The starting design is an antibody Fv that sits against the ATP-dependent Clp protease adapter protein ClpS of a Nitrospirota bacterium, with its heavy chain mainly on loops and its light chain on helices. The complexes described here are models, and every binding outcome is predicted from them rather than measured.

Target sequence: MAAITLPDTSFETVGGFREDLAPLYNVVFHNDDATTMEFVVFILVSLYQHEIDSAVRLMYEVHSTGAAVVATLPLEVAELKKDQTHAAARSKRYPLTCTIEPA

Starting design: VH: EVQLVESGGGLVQPGGSLRLSCAASGFTFSDYHMSWVRQAPGKGPEWVANIDYDGDETHYVDSVKGRFTISRDNAKNSLYLQMNSLRAEDTAVYYCARLSKKSKVMEYWGQGTLVTVSS VL: DIQMTQSPSSLSASVGDRVTVTCRASEFIIIFVNWYQQKPGKAPKVLIYAALFLQSGVPSRFSGSGSGTDFTLTISSLQPEDFATYYCQQTQDAPPTFGQGTKLEIK

A model of the two together, with the target as the first chain:
């Protein structure tokens, strides 16, 4: 599972102390004019573990609207996924860019 | 208008060499990955080779590795295929093709040039 | 290498008919199948890319579908200019490979 969208079920632990939820960040893919649709779907499946149908929908969203939220993750995990995405893209010399923003 | 015009085909003996050229016009050639695709008589197309927009990477179908060399000259808007050690099974119409930037589909094809390898 | 097997190898149909051509991959592929039309003496021309996207300038009577191993090209109402050979191509894995073609004859 690539993405976690809160909430944490720990609210059911005892006693009048409520854990704060970890802040979540969106990983946003941005369209460009040189990264192939094949590569975007491949990354969404292989790195973000999207099901095929959801990867295709997200790829199409990036292509048609300019950007898509592909994951919502704790900051450290989101930064890792961003770096892995850029590394994979740059190894193929694709300009695919993803960014992180608060959810 | 996108135009791709192949030349350099002809009749050659087995073991011979031939150099194909493809002249591109109507688009910024240096922005696009390019491909050679061949089609033997009565058969479907077969991908032969790809070259990146700047010439940095090349890839070949196994049957031509070591014998064929794809190259490009972006200043002359030209794509080339040097074919050495030709065999009868290389007989085909050879097309140059422009790859889409957003997919690996071959968006535009030239009219082709015939290569016949026969003794 | 992924083999693409087309069926039927040829078919005859009348103007106005709905025509379906199929392409089966020897291995699982996601959606990266392209469809090309080739008329005698001409180079192939792209119709559909990534299984379902219509190339600019291609009439809307052409459509594609499928995922995994089975892909289809459909012509919803056959026109006289659609007489041609149709090829599928996968581009997911190197080497990109084409099917052997389906020849569509009018009448």

Numbering runs sequentially along each chain, not by an antibody scheme. Binder residues are marked heavy or light, and unmarked residues belong to the target.

In CDR-H2, heavy Asp52, heavy Asp54 and heavy Asp56 form salt bridges with Arg93, while heavy Lys102 of CDR-H3 reaches along the segment from Asn31 to Met37. The light chain lays mostly nonpolar side chains over Met37, Glu38, Val41, Ile52, Val56 and Tyr60. This design serves as the current lead until a candidate improves on it.

The first candidate changes light threonine 91 to lysine, replacing a CDR-L3 residue that hydrogen-bonds to Glu38. Given this mutation, the antibody is predicted to bind worse. The lysine only grazes Glu38, and the CDR-H3 contacts rearrange. Although its charge complements the glutamate, it may be too long to pair with it here.

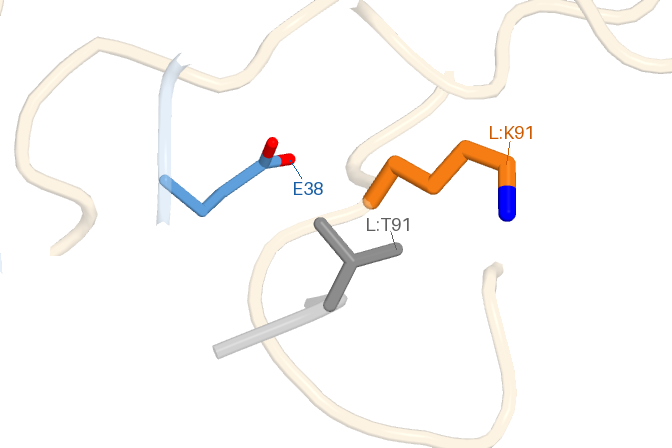
Light threonine 91 to lysine is shown beside Glu38, with the old side chain gray, the new one orange and the target blue. Each close-up shows one of several predicted models, with close polar atoms joined by dashes; a bond that most other predictions lack is treated as absent in the text.

Light isoleucine 30 to threonine alters a CDR-L1 residue resting on Ile52. This variant is predicted to bind about as tightly as the current lead and is not kept. Threonine, also branched, preserves the contact, which may ask for little nonpolar surface.

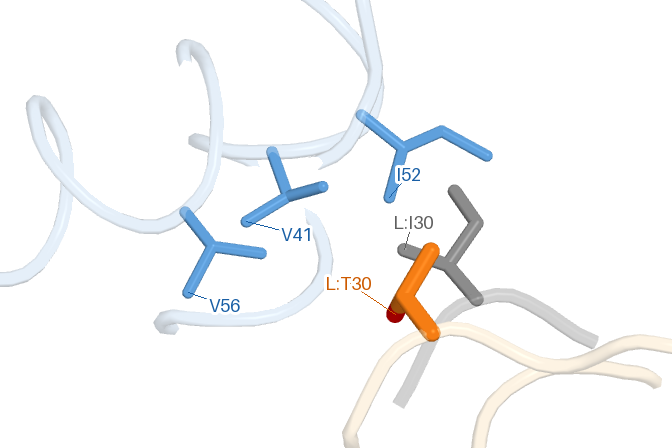
Light isoleucine 30 to threonine is shown with Val41, Ile52 and Val56.

In the same loop, light phenylalanine 32 to leucine replaces a ring lying against Met37, Glu38 and Val41. Following this mutation, the target is expected to be bound less well. Leucine reaches only Glu38, and light Thr91 loses its hydrogen bond. New polar contacts elsewhere apparently cannot make up for the broad aromatic face.

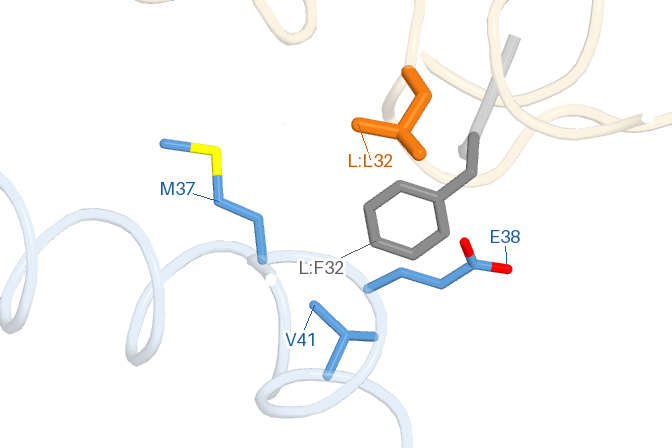
Light phenylalanine 32 to leucine is shown with Met37, Glu38 and Val41.

Heavy aspartate 52 to glutamate lengthens one of the side chains paired with Arg93. The change does not appreciably alter predicted affinity, so aspartate stays. The salt bridge persists, suggesting that the flexible arginine accommodates either length.

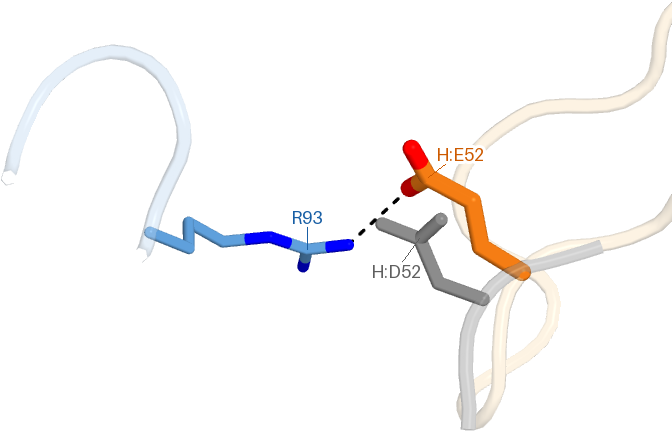
Heavy aspartate 52 to glutamate is shown with Arg93.

Light phenylalanine 32 to lysine exchanges the ring on Met37, Glu38 and Val41 for a flexible, charged chain. With this mutation, predicted binding is greatly reduced. The complex cannot be modelled reliably, but the outcome fits a need for flat, nonpolar packing at this position.

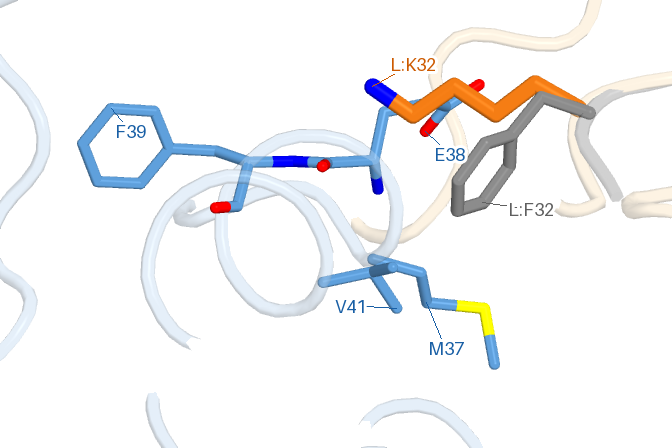
Light phenylalanine 32 to lysine is overlaid on the earlier pose, with Met37, Glu38, Phe39 and Val41.

Heavy aspartate 52 to arginine reverses a charge that pairs with Arg93. Compared with the current lead, this candidate is predicted to be the weaker binder. Two positive groups now lie close together, so repulsion presumably replaces attraction.

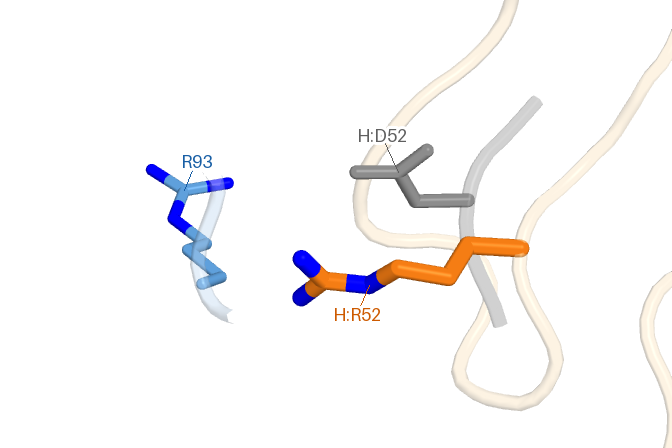
Heavy aspartate 52 to arginine is shown with Arg93.

Light threonine 91 to asparagine puts an amide at the position hydrogen-bonded to Glu38. If given this mutation, the antibody is expected to bind better, and the candidate becomes the current lead. The asparagine makes no lasting target contact, but heavy Lys102 and light Tyr49 gain hydrogen bonds to His63. Meanwhile, CDR-H3 gives up hydrogen bonds to Thr35 and Glu38, and light Phe28 leaves Ile52. The benefit seems indirect, and the contacts explain it only partly, since lysine at light position 91 produces a similar CDR-H3 shift.

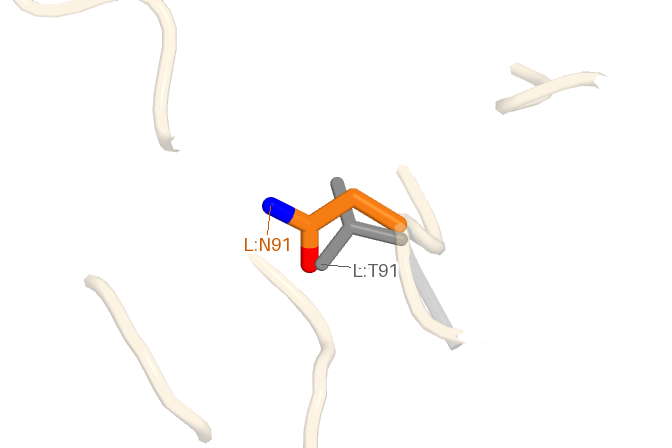
Light threonine 91 to asparagine is shown with the old binder overlaid on the new pose.

Heavy serine 103 to asparagine enlarges a CDR-H3 residue that just brushes Met37. This variant is modelled as binding less tightly than the current lead. Asparagine adds no appreciable contact, while heavy Lys102 stops packing against His63 and light Ala50 loses its hold on Met37 and Tyr60. The extra bulk may unsettle the surrounding interface.

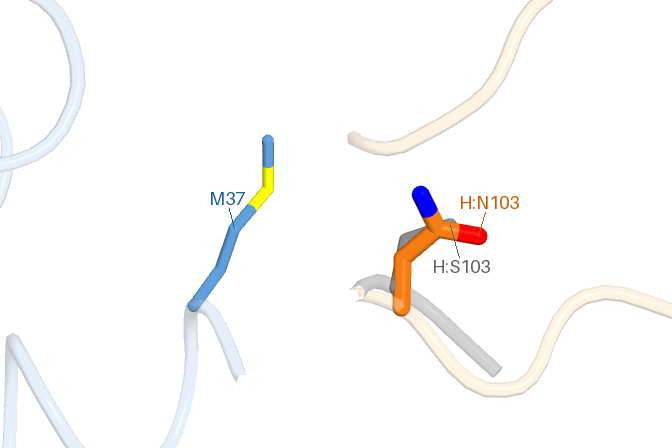
Heavy serine 103 to asparagine is shown with Met37.

Heavy serine 103 to arginine places a long, charged chain at the same glancing contact with Met37. After this mutation, the target is expected to be bound far worse. Arginine also scarcely meets Met37, and heavy Lys102 again loses its packing against His63. These small differences do not explain so large an effect, though both substitutions suggest limited room.

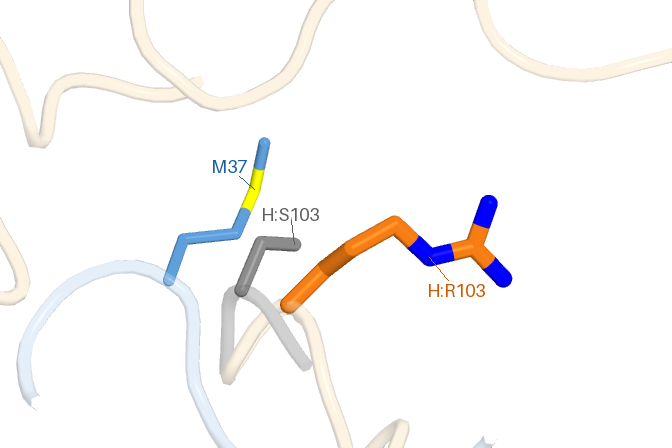
Heavy serine 103 to arginine is shown with Met37.

Light phenylalanine 53 to leucine replaces a CDR-L2 ring that now touches Met37, Tyr60 and His63. The change increases predicted affinity and is carried forward. Leucine keeps the same partners, and a few contacts elsewhere lapse, including a hydrogen bond from heavy Tyr53 to Arg93. The contacts do not account for the gain, but a smaller nonpolar group may fit these helices more easily.

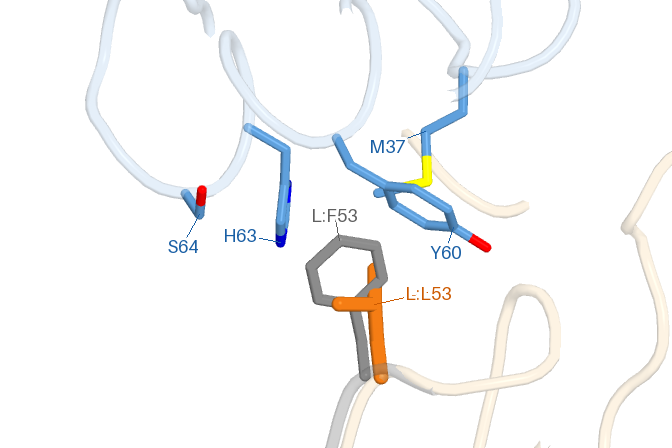
Light phenylalanine 53 to leucine is shown with Met37, Tyr60, His63 and Ser64.

Light glutamine 92 to glutamate adds a charge to a CDR-L3 residue in marginal contact with Glu38. Following this mutation, computed binding is essentially unaltered, and glutamine stays. The new glutamate has no stable target contact, perhaps avoiding repulsion by keeping clear of Glu38.

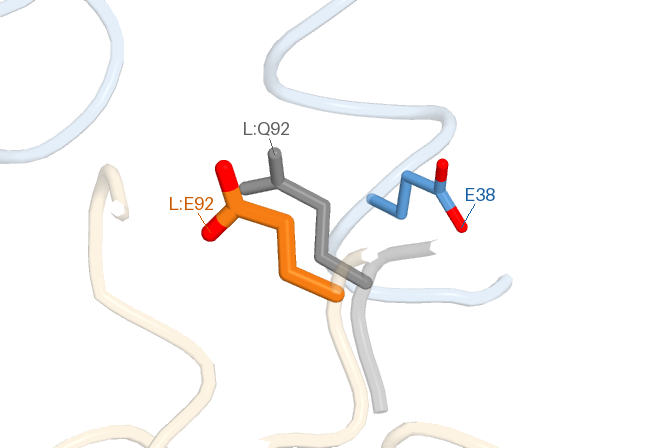
Light glutamine 92 to glutamate is shown with Glu38.

The next candidate combines light phenylalanine 32 to leucine with light tyrosine 49 to phenylalanine. Light Phe32 lies on Met37 and Glu38, while light Tyr49, a framework residue, touches Met37 and hydrogen-bonds to His63. Against the current lead, this is expected to be a much weaker binder. No dependable pose emerges. Removing the hydroxyl may compound the cost of the leucine, but its share is not isolated.

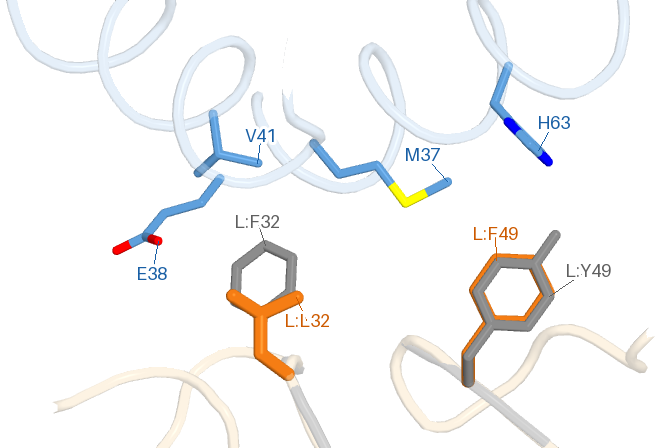
Light phenylalanine 32 to leucine and light tyrosine 49 to phenylalanine are overlaid on the earlier pose, with Met37, Glu38, Val41 and His63.

Heavy lysine 102 to tryptophan replaces a residue that lies against Asp33 and hydrogen-bonds to Asn31, His63 and the backbone of Asp32; its own backbone bonds to that of Met37. With tryptophan here, the antibody is predicted to bind far worse. Its placement on the target is uncertain, and the rigid indole is plausibly too bulky for this polar site.

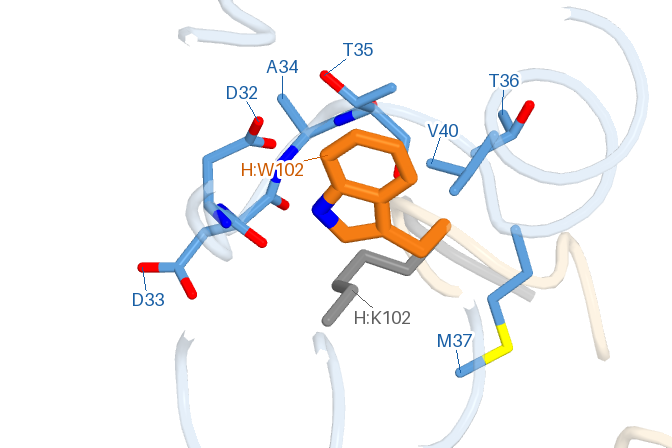
Heavy lysine 102 to tryptophan is overlaid on the earlier pose, with Asp32 through Met37 and Val40.

Another candidate pairs heavy tyrosine 53 to aspartate with light phenylalanine 32 to lysine. The tyrosine now only skims Arg93, whereas the phenylalanine covers Met37 and Glu38. This variant is predicted to bind much less tightly than the current lead, and it yields no trustworthy pose. The lysine could suffice to explain this, given its earlier effect alone, so the role of the aspartate is unknown.

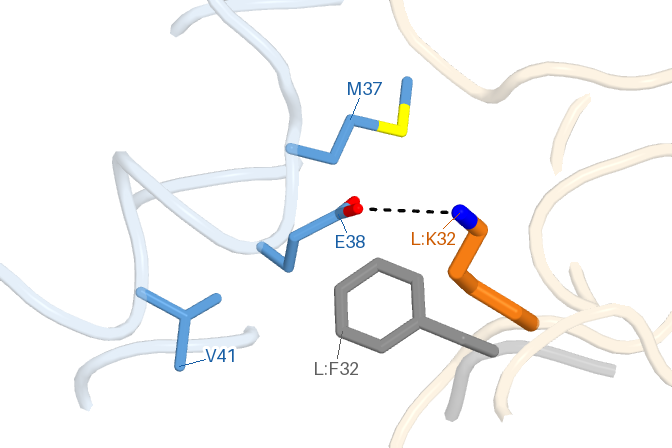
Light phenylalanine 32 to lysine is shown with Met37, Glu38 and Val41.

Light leucine 52 to isoleucine reshapes a CDR-L2 side chain lying against Tyr60. Following this mutation, the target is expected to be bound about as well as before, and the current lead stands. Isoleucine keeps the contact, so the branching seems to matter little.

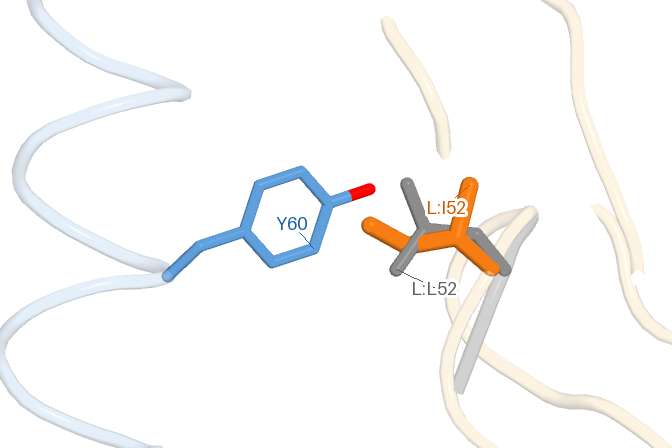
Light leucine 52 to isoleucine is shown with Tyr60.

Light leucine 52 to glutamine comes together with light glutamine 92 to histidine, altering the residue on Tyr60 and the one at the edge of Glu38. Jointly they increase predicted affinity, and both enter the current lead. Light Gln52 still rests on Tyr60, and light His92 hydrogen-bonds to Glu38. Heavy Tyr53 also regains its hydrogen bond to Arg93, and light Phe28 returns to Ile52. Histidine is a plausible donor for the carboxylate, but neither mutation can be credited alone.

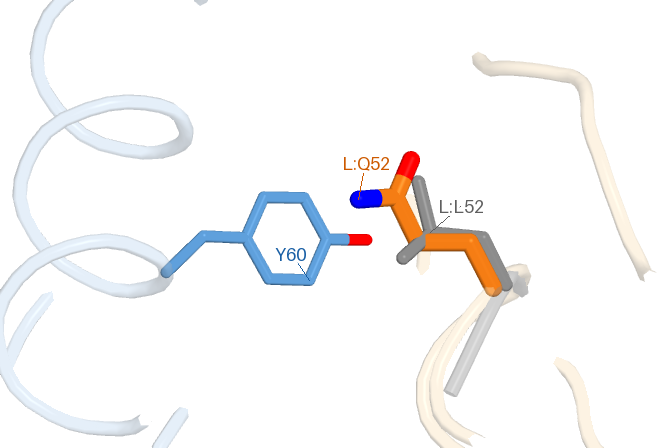
Light leucine 52 to glutamine is shown with Tyr60.

Heavy tyrosine 53 to arginine is combined with heavy lysine 102 to asparagine. The tyrosine hydrogen-bonds to Arg93, and the lysine engages Asn31, Asp32, Asp33, Met37 and His63. After these mutations, predicted binding is about the same, and neither is kept. Heavy Arg53 only grazes Asp33 and Ala34. Heavy Asn102 gives up Asn31, Asp33 and His63 but hydrogen-bonds to the backbone at Asp32, Thr35 and Met37. Hydrogen bonding and fit may therefore matter more here than charge, although the two mutations could offset each other.

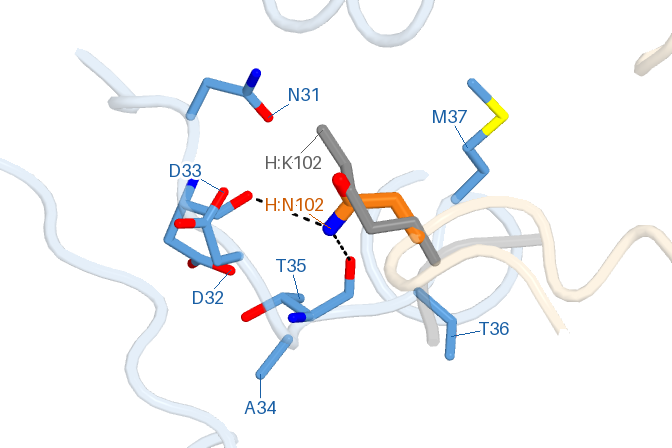
Heavy lysine 102 to asparagine is shown with Asn31 through Met37.

The best design overall carries four mutations, all in the light chain: leucine 52 to glutamine, phenylalanine 53 to leucine, threonine 91 to asparagine and glutamine 92 to histidine. It is predicted to bind far better than the starting design, and its interface is modelled with confidence.

Final design: VH: EVQLVESGGGLVQPGGSLRLSCAASGFTFSDYHMSWVRQAPGKGPEWVANIDYDGDETHYVDSVKGRFTISRDNAKNSLYLQMNSLRAEDTAVYYCARLSKKSKVMEYWGQGTLVTVSS VL: DIQMTQSPSSLSASVGDRVTVTCRASEFIIIFVNWYQQKPGKAPKVLIYAAQLLQSGVPSRFSGSGSGTDFTLTISSLQPEDFATYYCQQNHDAPPTFGQGTKLEIK

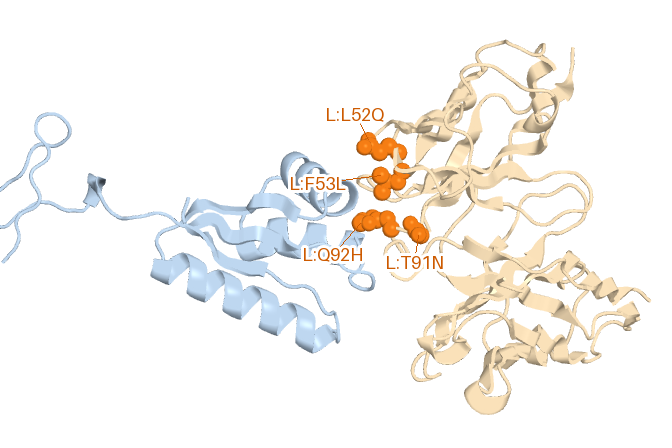
The final complex is shown with the target pale blue, the binder pale orange and the mutated side chains as orange spheres.

Against this target, the predictions favor a slender hydrogen-bonding residue at heavy position 102, facing the loop around Asp32, together with nonpolar packing around Met37. That packing comes from an aromatic ring at light position 32, tyrosine at light position 49 and leucine in preference to phenylalanine at light position 53. They also favor asparagine at light position 91, and histidine at light position 92 beside Glu38 in combination with glutamine at light position 52 on Tyr60. Near Arg93, the best model has a hydrogen bond from heavy Tyr53, and either acidic residue is tolerated at heavy position 52. The predictions disfavor arginine at that position, tryptophan at heavy position 102, larger replacements for heavy Ser103, lysine at light position 91 and loss of the ring of light Phe32.